Antibody Fv variants against a STAS domain-containing protein from Nitrospirota

Target, the STAS domain-containing protein: MNNFSILSKTINGIVIFLPKGYVNDLGAENLEHACEEFLSKEMKKVVINFSEIQYINSIGASIFTGIVQKIAEHNGMLCFTNMKKVHSDVFEMLGITRHVKVFKEEKDAVNFLKESN

Starting design, heavy-chain and light-chain variable domains: VH: EVQLVESGGGLVQPGGSLRLSCAASGFTFSYFAMNWVRQAPGKGLEWVGEIMNKNVGYTTHYAESVKGRFTISRDDSKNSLYLQMNSLKTEDTAVYYCARLPFFESLLKKPSDREMPWGQGTTVTVSS VL: DIVMTQTPLSLSVTPGQPASISCKSSQSNELVALFFKVNWVLQKPGQSPQRLIYETSNRDSGVPDRFSGSGSGTDFTLKISRVEAEDVGVYYCMQLHQLPTFGQGTKLEIK

Backbone model:
Amino acid sequence: MNNFSILSKTINGIVIFLPKGYVNDLGAENLEHACEEFLSKEMKKVVINFSEIQYINSIGASIFTGIVQKIAEHNGMLCFTNMKKVHSDVFEMLGITRHVKVFKEEKDAVNFLKESN
Amino acid sequence: EVQLVESGGGLVQPGGSLRLSCAASGFTFSYFAMNWVRQAPGKGLEWVGEIMNKNVGYTTHYAESVKGRFTISRDDSKNSLYLQMNSLKTEDTAVYYCARLPFFESLLKKPSDREMPWGQGTTVTVSS
Amino acid sequence: DIVMTQTPLSLSVTPGQPASISCKSSQSNELVALFFKVNWVLQKPGQSPQRLIYETSNRDSGVPDRFSGSGSGTDFTLKISRVEAEDVGVYYCMQLHQLPTFGQGTKLEIK
């Protein structure tokens, strides 16, 4: 049984993940794997849109540090968008959001990534 | 081997300016946030500020004691980190270290990326 | 900012005896506490700082096994099972979760 799914879309060489549901350790690992698949195809500009995430436990949040590092290892760029305050507070206290550009809306992240080299 | 080498320290009068440099080698500089840490004579370590990597748009953060007076920049093409210090005060007298302060060590594949290299430091003396 | 508070600030130890240094974090969020990690850094006289322990309990390469780190939540400890003359210096705990901060330092001396 899986309370978690990931939709993805691409815009101008930018991959946008829309994870939905509960992000626990399994959900976050699935997202990390999905990121790795696109990175292997040289899609190095990544957005994670949090708008459909209902819950993130602390283990799920900590796995995002692995996603941040994997993207950096590929000389890529990662943005988060549409974070609810409760989730952004936890990510900030864990130190994750200092290492990731956060935008309120997805369009702002896409514009930022288009202007970046 | 991972190395960080600071330069640019010296004697400067209060209100003056000084620019420090840090040359990095032995690792992929552009992947990592970089930090300045200082130590006043006879005192403990004090974090000065950081500059993040390209992924977050090279954002900077500063200790309250230097905010508005110090500016950190980097040039990834030259593997170089900089600290521009303006409006210097006698309280800024210290040895200034360049450091890579890794955060994700257990998730890093390369053992050398897990290291926390520090430079040898460069001395800034702010005195009349 | 997260304040890191070390005790004691000074420690004088007979060679061969154990030493223990405590570090407390001002971080109070119970969910974050599960993942809060500290580093331990040693600055030997006349040298640059060098990390001994990362992520609370992992020894860096080349660090003798007489050094051990432990703790969770807000309370962290560095232990030296048998102090040797080369262990002299100032020990700092530090955190990297928020804007980096260091403890005040603990000066270790040999009696």

The site is largely helical and centres on two stretches of the target, S58 to E73 and V90 to V100, with N75 to M77 alongside. In the starting design, the heavy-chain loops reach target T65, Q69, M77 and H99, and heavy-chain E50 forms a salt bridge with target R98. The light-chain loops cover target S62, M93 and L94 and also hydrogen-bond to R98. Residues are numbered sequentially along each chain, not by an antibody scheme. All structures and binding outcomes here are computed predictions, not measurements.

Design 1 makes the replacement light-chain Q27->L in CDR-L1. One would expect this variant to bind about as tightly as the start. Neither glutamine nor leucine keeps a steady contact with the target, which probably explains why polarity matters little here. The start remains the working design, against which the next variant is judged.

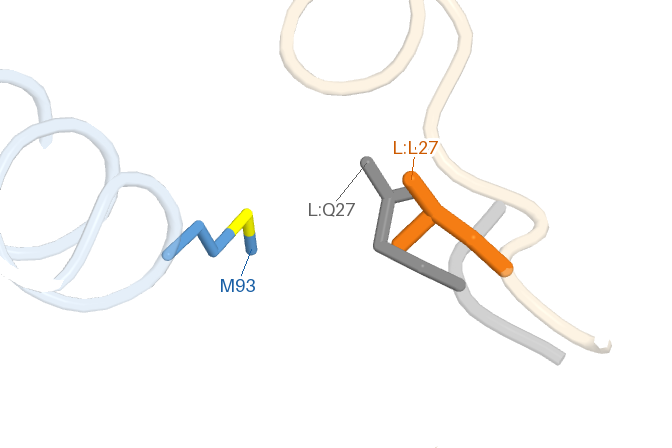
Light-chain Q27->L and target M93, with the old side chain in gray, the new one in orange and the target in blue. Throughout, dashed lines are the polar contacts of just the one model drawn; only those that persist from model to model count as bonds in the text.

Design 2, light-chain H97->L in CDR-L3, is a large predicted improvement on the working design. Histidine hydrogen-bonds to the backbone of target L94, and its own backbone bonds to target G95 and R98. Leucine keeps only the bond to R98 and rests against L94 instead. Elsewhere, heavy-chain N55 gains a hydrogen bond to target N75 and heavy-chain H61 meets R98, while some other packing is lost. A hydrophobic neighbour for L94 appears to be worth more than the hydrogen bonds given up, perhaps because burying a polar ring is costly. The replacement is carried forward.

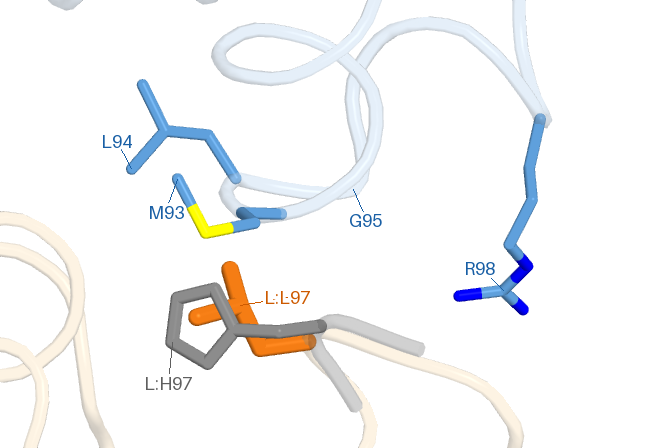
Light-chain H97->L with target M93, L94, G95 and R98.

Design 3 combines heavy-chain F103->W + light-chain F35->N, in CDR-H3 and CDR-L1. The pair is computed to benefit binding. Where heavy-chain F103 touches only target H99, the larger tryptophan also reaches T65, V68 and Q69. Light-chain N35 keeps the contact that phenylalanine makes with target L94 and turns packing against S62 into a hydrogen bond, a natural match for a serine hydroxyl. Either change could help, and this comparison does not separate them. Both enter the working design.

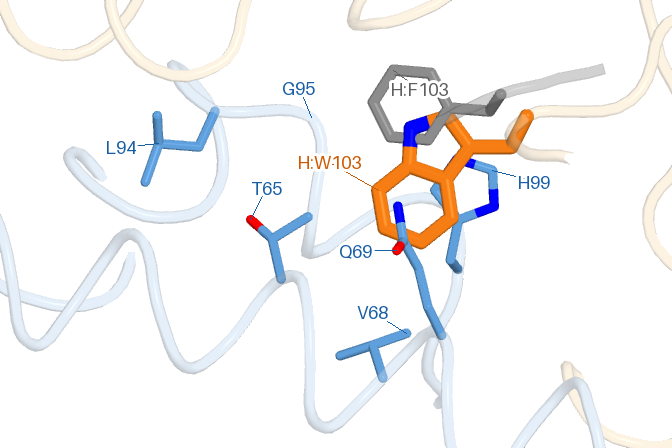
Heavy-chain F103->W with target T65, V68, Q69 and H99.

Design 4 carries heavy-chain V56->W in CDR-H2. With it, predicted binding weakens sharply. Valine sits against target H99 and V100. Tryptophan stays on H99, hydrogen-bonds to its backbone and extends to V68 and A72, but leaves V100. The added contacts do not account for the loss; one possibility is that the bulky ring fits poorly in a space suited to valine. V56 is retained.

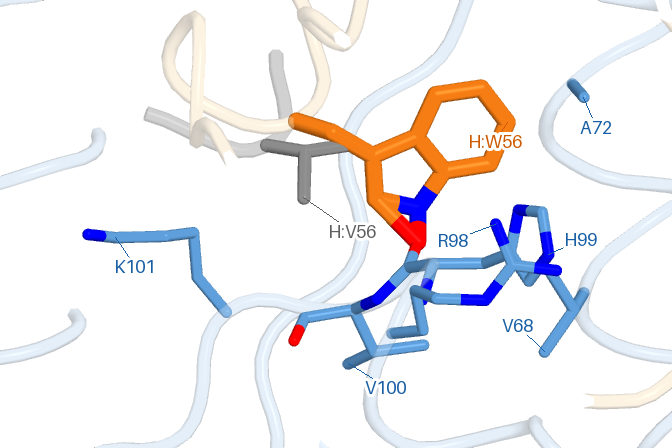
Heavy-chain V56->W with target V68, A72, H99 and V100.

Design 5 introduces light-chain N35->I. One would expect it to bind more weakly than the working design. Isoleucine still touches target L94, but its side chain cannot hydrogen-bond to S62. Since no other contact changes, that bond is the likely advantage of asparagine, which stays.

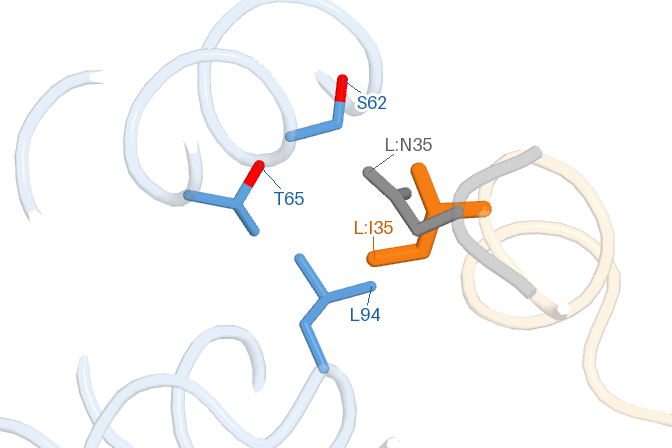
Light-chain N35->I with target S62, T65 and L94.

Design 6, light-chain V32->I in CDR-L1, shows essentially no change in modelled binding. Both branched hydrophobic side chains lie against target M93, and the extra carbon finds no new partner. The working design keeps valine.

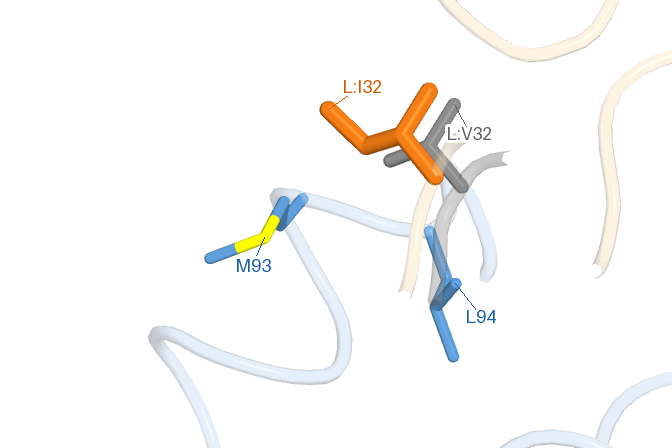
Light-chain V32->I with target M93 and L94.

Design 7 alters the adjacent residue, light-chain L31->R. This is predicted to harm binding. Leucine contacts target S58 and L94, whereas arginine contacts S58 and V90 and forms no salt bridge. The likely costs are the lost packing on L94 and an unpaired charge beside a hydrophobic patch. Leucine stays.

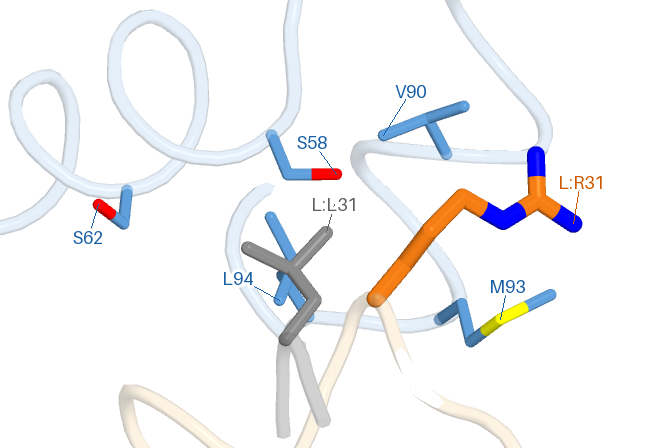
Light-chain L31->R with target S58, V90, M93 and L94.

Design 8 carries light-chain N35->Y, and computed binding weakens. Tyrosine both hydrogen-bonds to target S62 and leans on it, but no longer touches L94. Heavy-chain W103 also exchanges its packing on target Q69 for G95. Taken with design 5, this suggests that light-chain position 35 does best when it engages S62 and L94 together, as the compact asparagine does. The replacement is not adopted.

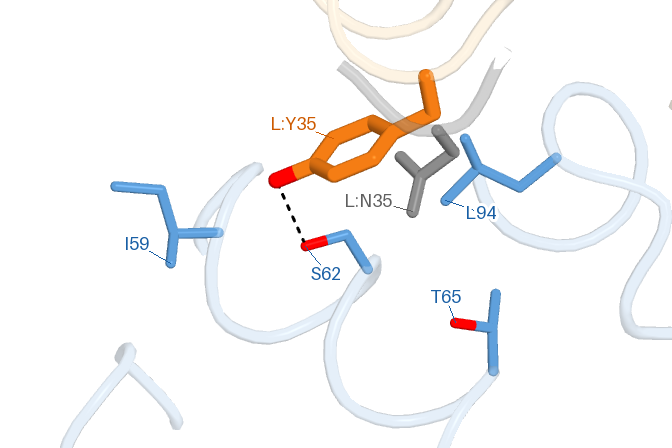
Light-chain N35->Y with target I59, S62, T65 and L94.

Design 9 makes the replacement heavy-chain N55->W in CDR-H2. Weaker binding than the working design is expected. Asparagine hydrogen-bonds to the backbone of target N75 and G76 and touches M77. Tryptophan lies across this whole stretch but loses the bond to G76, and heavy-chain W103 again shifts from target Q69 to G95. The target's loop backbone seems better served by a small polar partner than by more surface, and N55 is kept.

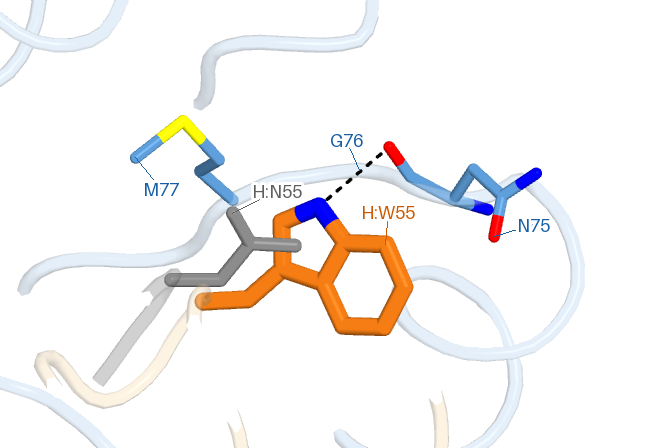
Heavy-chain N55->W with target N75, G76 and M77.

Design 10, heavy-chain V56->E + heavy-chain K109->H, is a predicted regression from the working design. Glutamate holds on to target H99 but loses valine's contact with V100. In CDR-H3, histidine touches target E73 as lysine does and adds side-chain and backbone hydrogen bonds to it. A charge at a nonpolar contact may be unfavorable, but so may the removal of a positive charge near E73, and neither replacement is tested alone. Both are set aside.

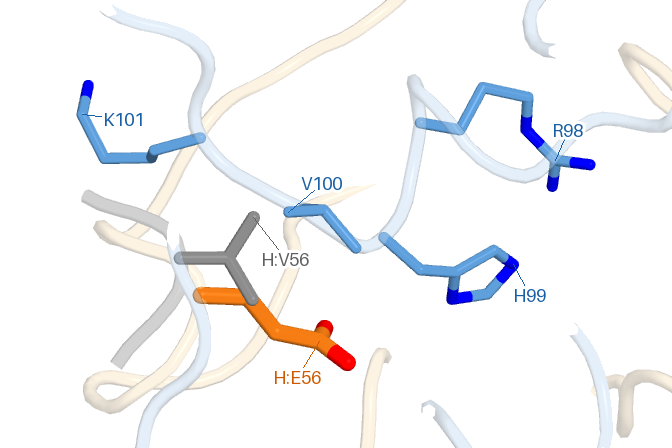
Heavy-chain V56->E with target R98, H99, V100 and K101.

Design 11 introduces heavy-chain Y31->R in CDR-H1. For modelled binding, the replacement is beneficial. Tyrosine rests on target N75, while arginine only grazes A72, E73 and N75, so direct contacts explain little. The positive charge may complement target E73, which in this model lies close to the similarly charged heavy-chain D113. Packing also appears between heavy-chain N55 and target G76, and between heavy-chain W103 and target G95. This becomes the working design.

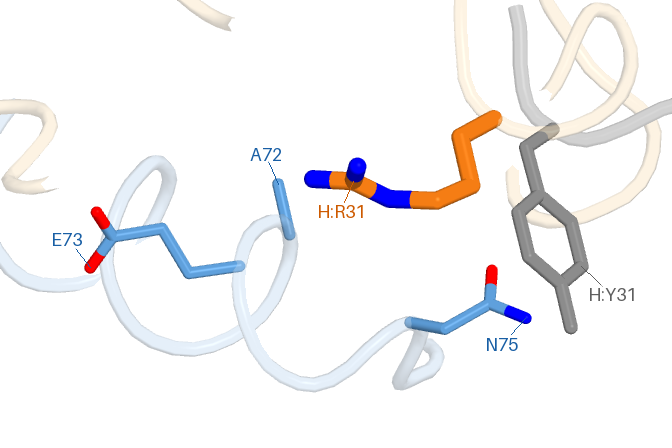
Heavy-chain Y31->R with target A72, E73 and N75.

Design 12 carries heavy-chain W103->H, with which predicted binding weakens. In the working design, tryptophan spans target T65, V68, Q69, G95, I96 and H99. Histidine adds hydrogen bonds to Q69 and H99 but packs against H99 alone. Light-chain N35 also loses its bond to target S62, and light-chain L99 its contact with target R98. Broad coverage by a large ring appears to matter more here than polar bonds, consistent with design 3. Tryptophan stays.

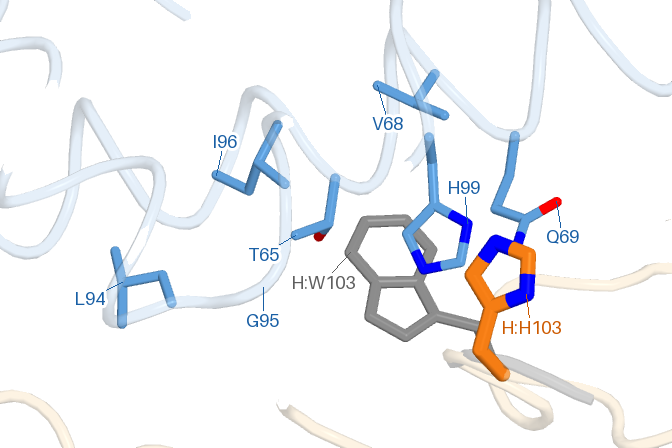
Heavy-chain W103->H with target T65, V68, Q69, G95, I96 and H99.

Design 13 makes the replacement heavy-chain L107->G in CDR-H3. One would expect a looser hold on the target than in the working design. Leucine covers target T65 and Q69, whereas glycine merely brushes E73. The backbone hydrogen bond from heavy-chain W103 to Q69 disappears too. Removing the side chain probably uncovers the helix and may make the loop more flexible. L107 is retained.

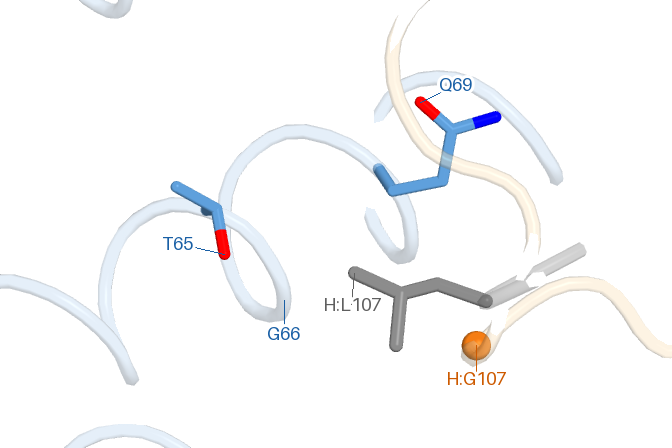
Heavy-chain L107->G with target T65, G66 and Q69.

Design 14, heavy-chain V56->W + heavy-chain K110->H, is a large computed regression. Tryptophan here touches target H99 and V100, as valine does, and CDR-H3 position 110 scarcely reaches target E73 with either side chain. The contacts therefore offer no explanation. Tryptophan is the likelier cause, since it produces a similarly large loss alone in design 4, and its continued contact with V100 points toward bulk as the problem. Neither replacement is kept.

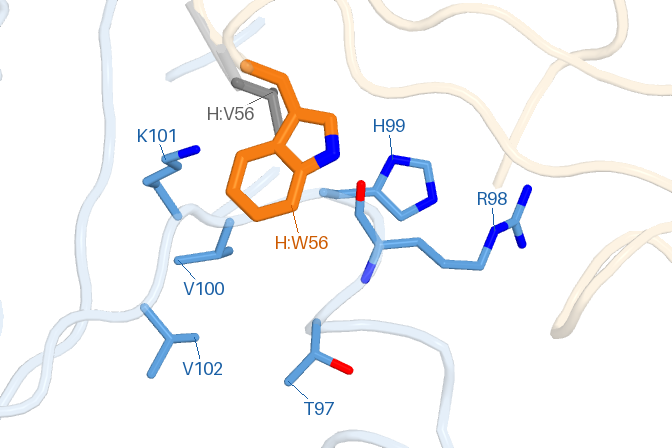
Heavy-chain V56->W with target R98, H99, V100 and K101.

The best overall is design 11, which carries light-chain H97->L + heavy-chain F103->W + light-chain F35->N + heavy-chain Y31->R. It is predicted to bind far better than the start, and its interface is modelled with confidence.

Its sequence: VH: EVQLVESGGGLVQPGGSLRLSCAASGFTFSRFAMNWVRQAPGKGLEWVGEIMNKNVGYTTHYAESVKGRFTISRDDSKNSLYLQMNSLKTEDTAVYYCARLPWFESLLKKPSDREMPWGQGTTVTVSS VL: DIVMTQTPLSLSVTPGQPASISCKSSQSNELVALNFKVNWVLQKPGQSPQRLIYETSNRDSGVPDRFSGSGSGTDFTLKISRVEAEDVGVYYCMQLLQLPTFGQGTKLEIK

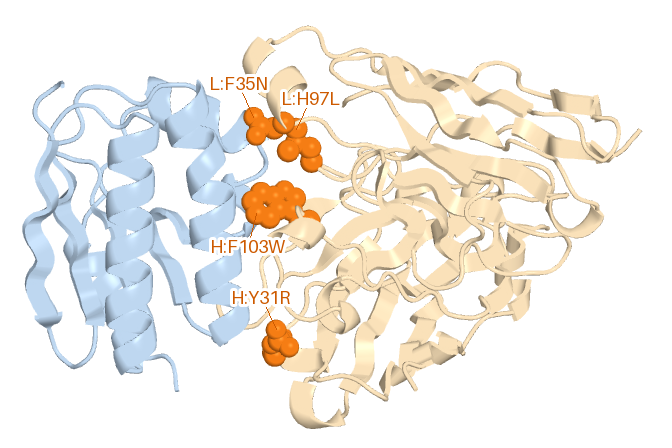
The whole complex, with the target in pale blue, the binder in pale orange and the side chains that differ from the start as orange spheres.

Against this target, the predictions favor hydrophobic side chains around target M93 and L94: leucine at light-chain 97 and 31, and valine or isoleucine at light-chain 32. Beside them, light-chain 35 is best as a small polar residue that bonds to target S62 while touching L94. They favor a large aromatic ring at heavy-chain 103, bridging the target's T65 to Q69 helix and H99, with leucine at heavy-chain 107 covering the same helix. CDR-H2 does best with compact residues, asparagine at heavy-chain 55 and valine at 56. Arginine is preferred to tyrosine at heavy-chain 31, possibly for its charge. The salt bridge from heavy-chain E50 to target R98 persists, though no design tests it.

The predictions disfavor tryptophan at heavy-chain 55 and especially 56, arginine at light-chain 31, and smaller side chains at heavy-chain 103 or 107. Extra hydrogen bonds are an unreliable guide on their own: several weaker designs gain them, while the largest predicted improvement from a single replacement trades some away for hydrophobic packing.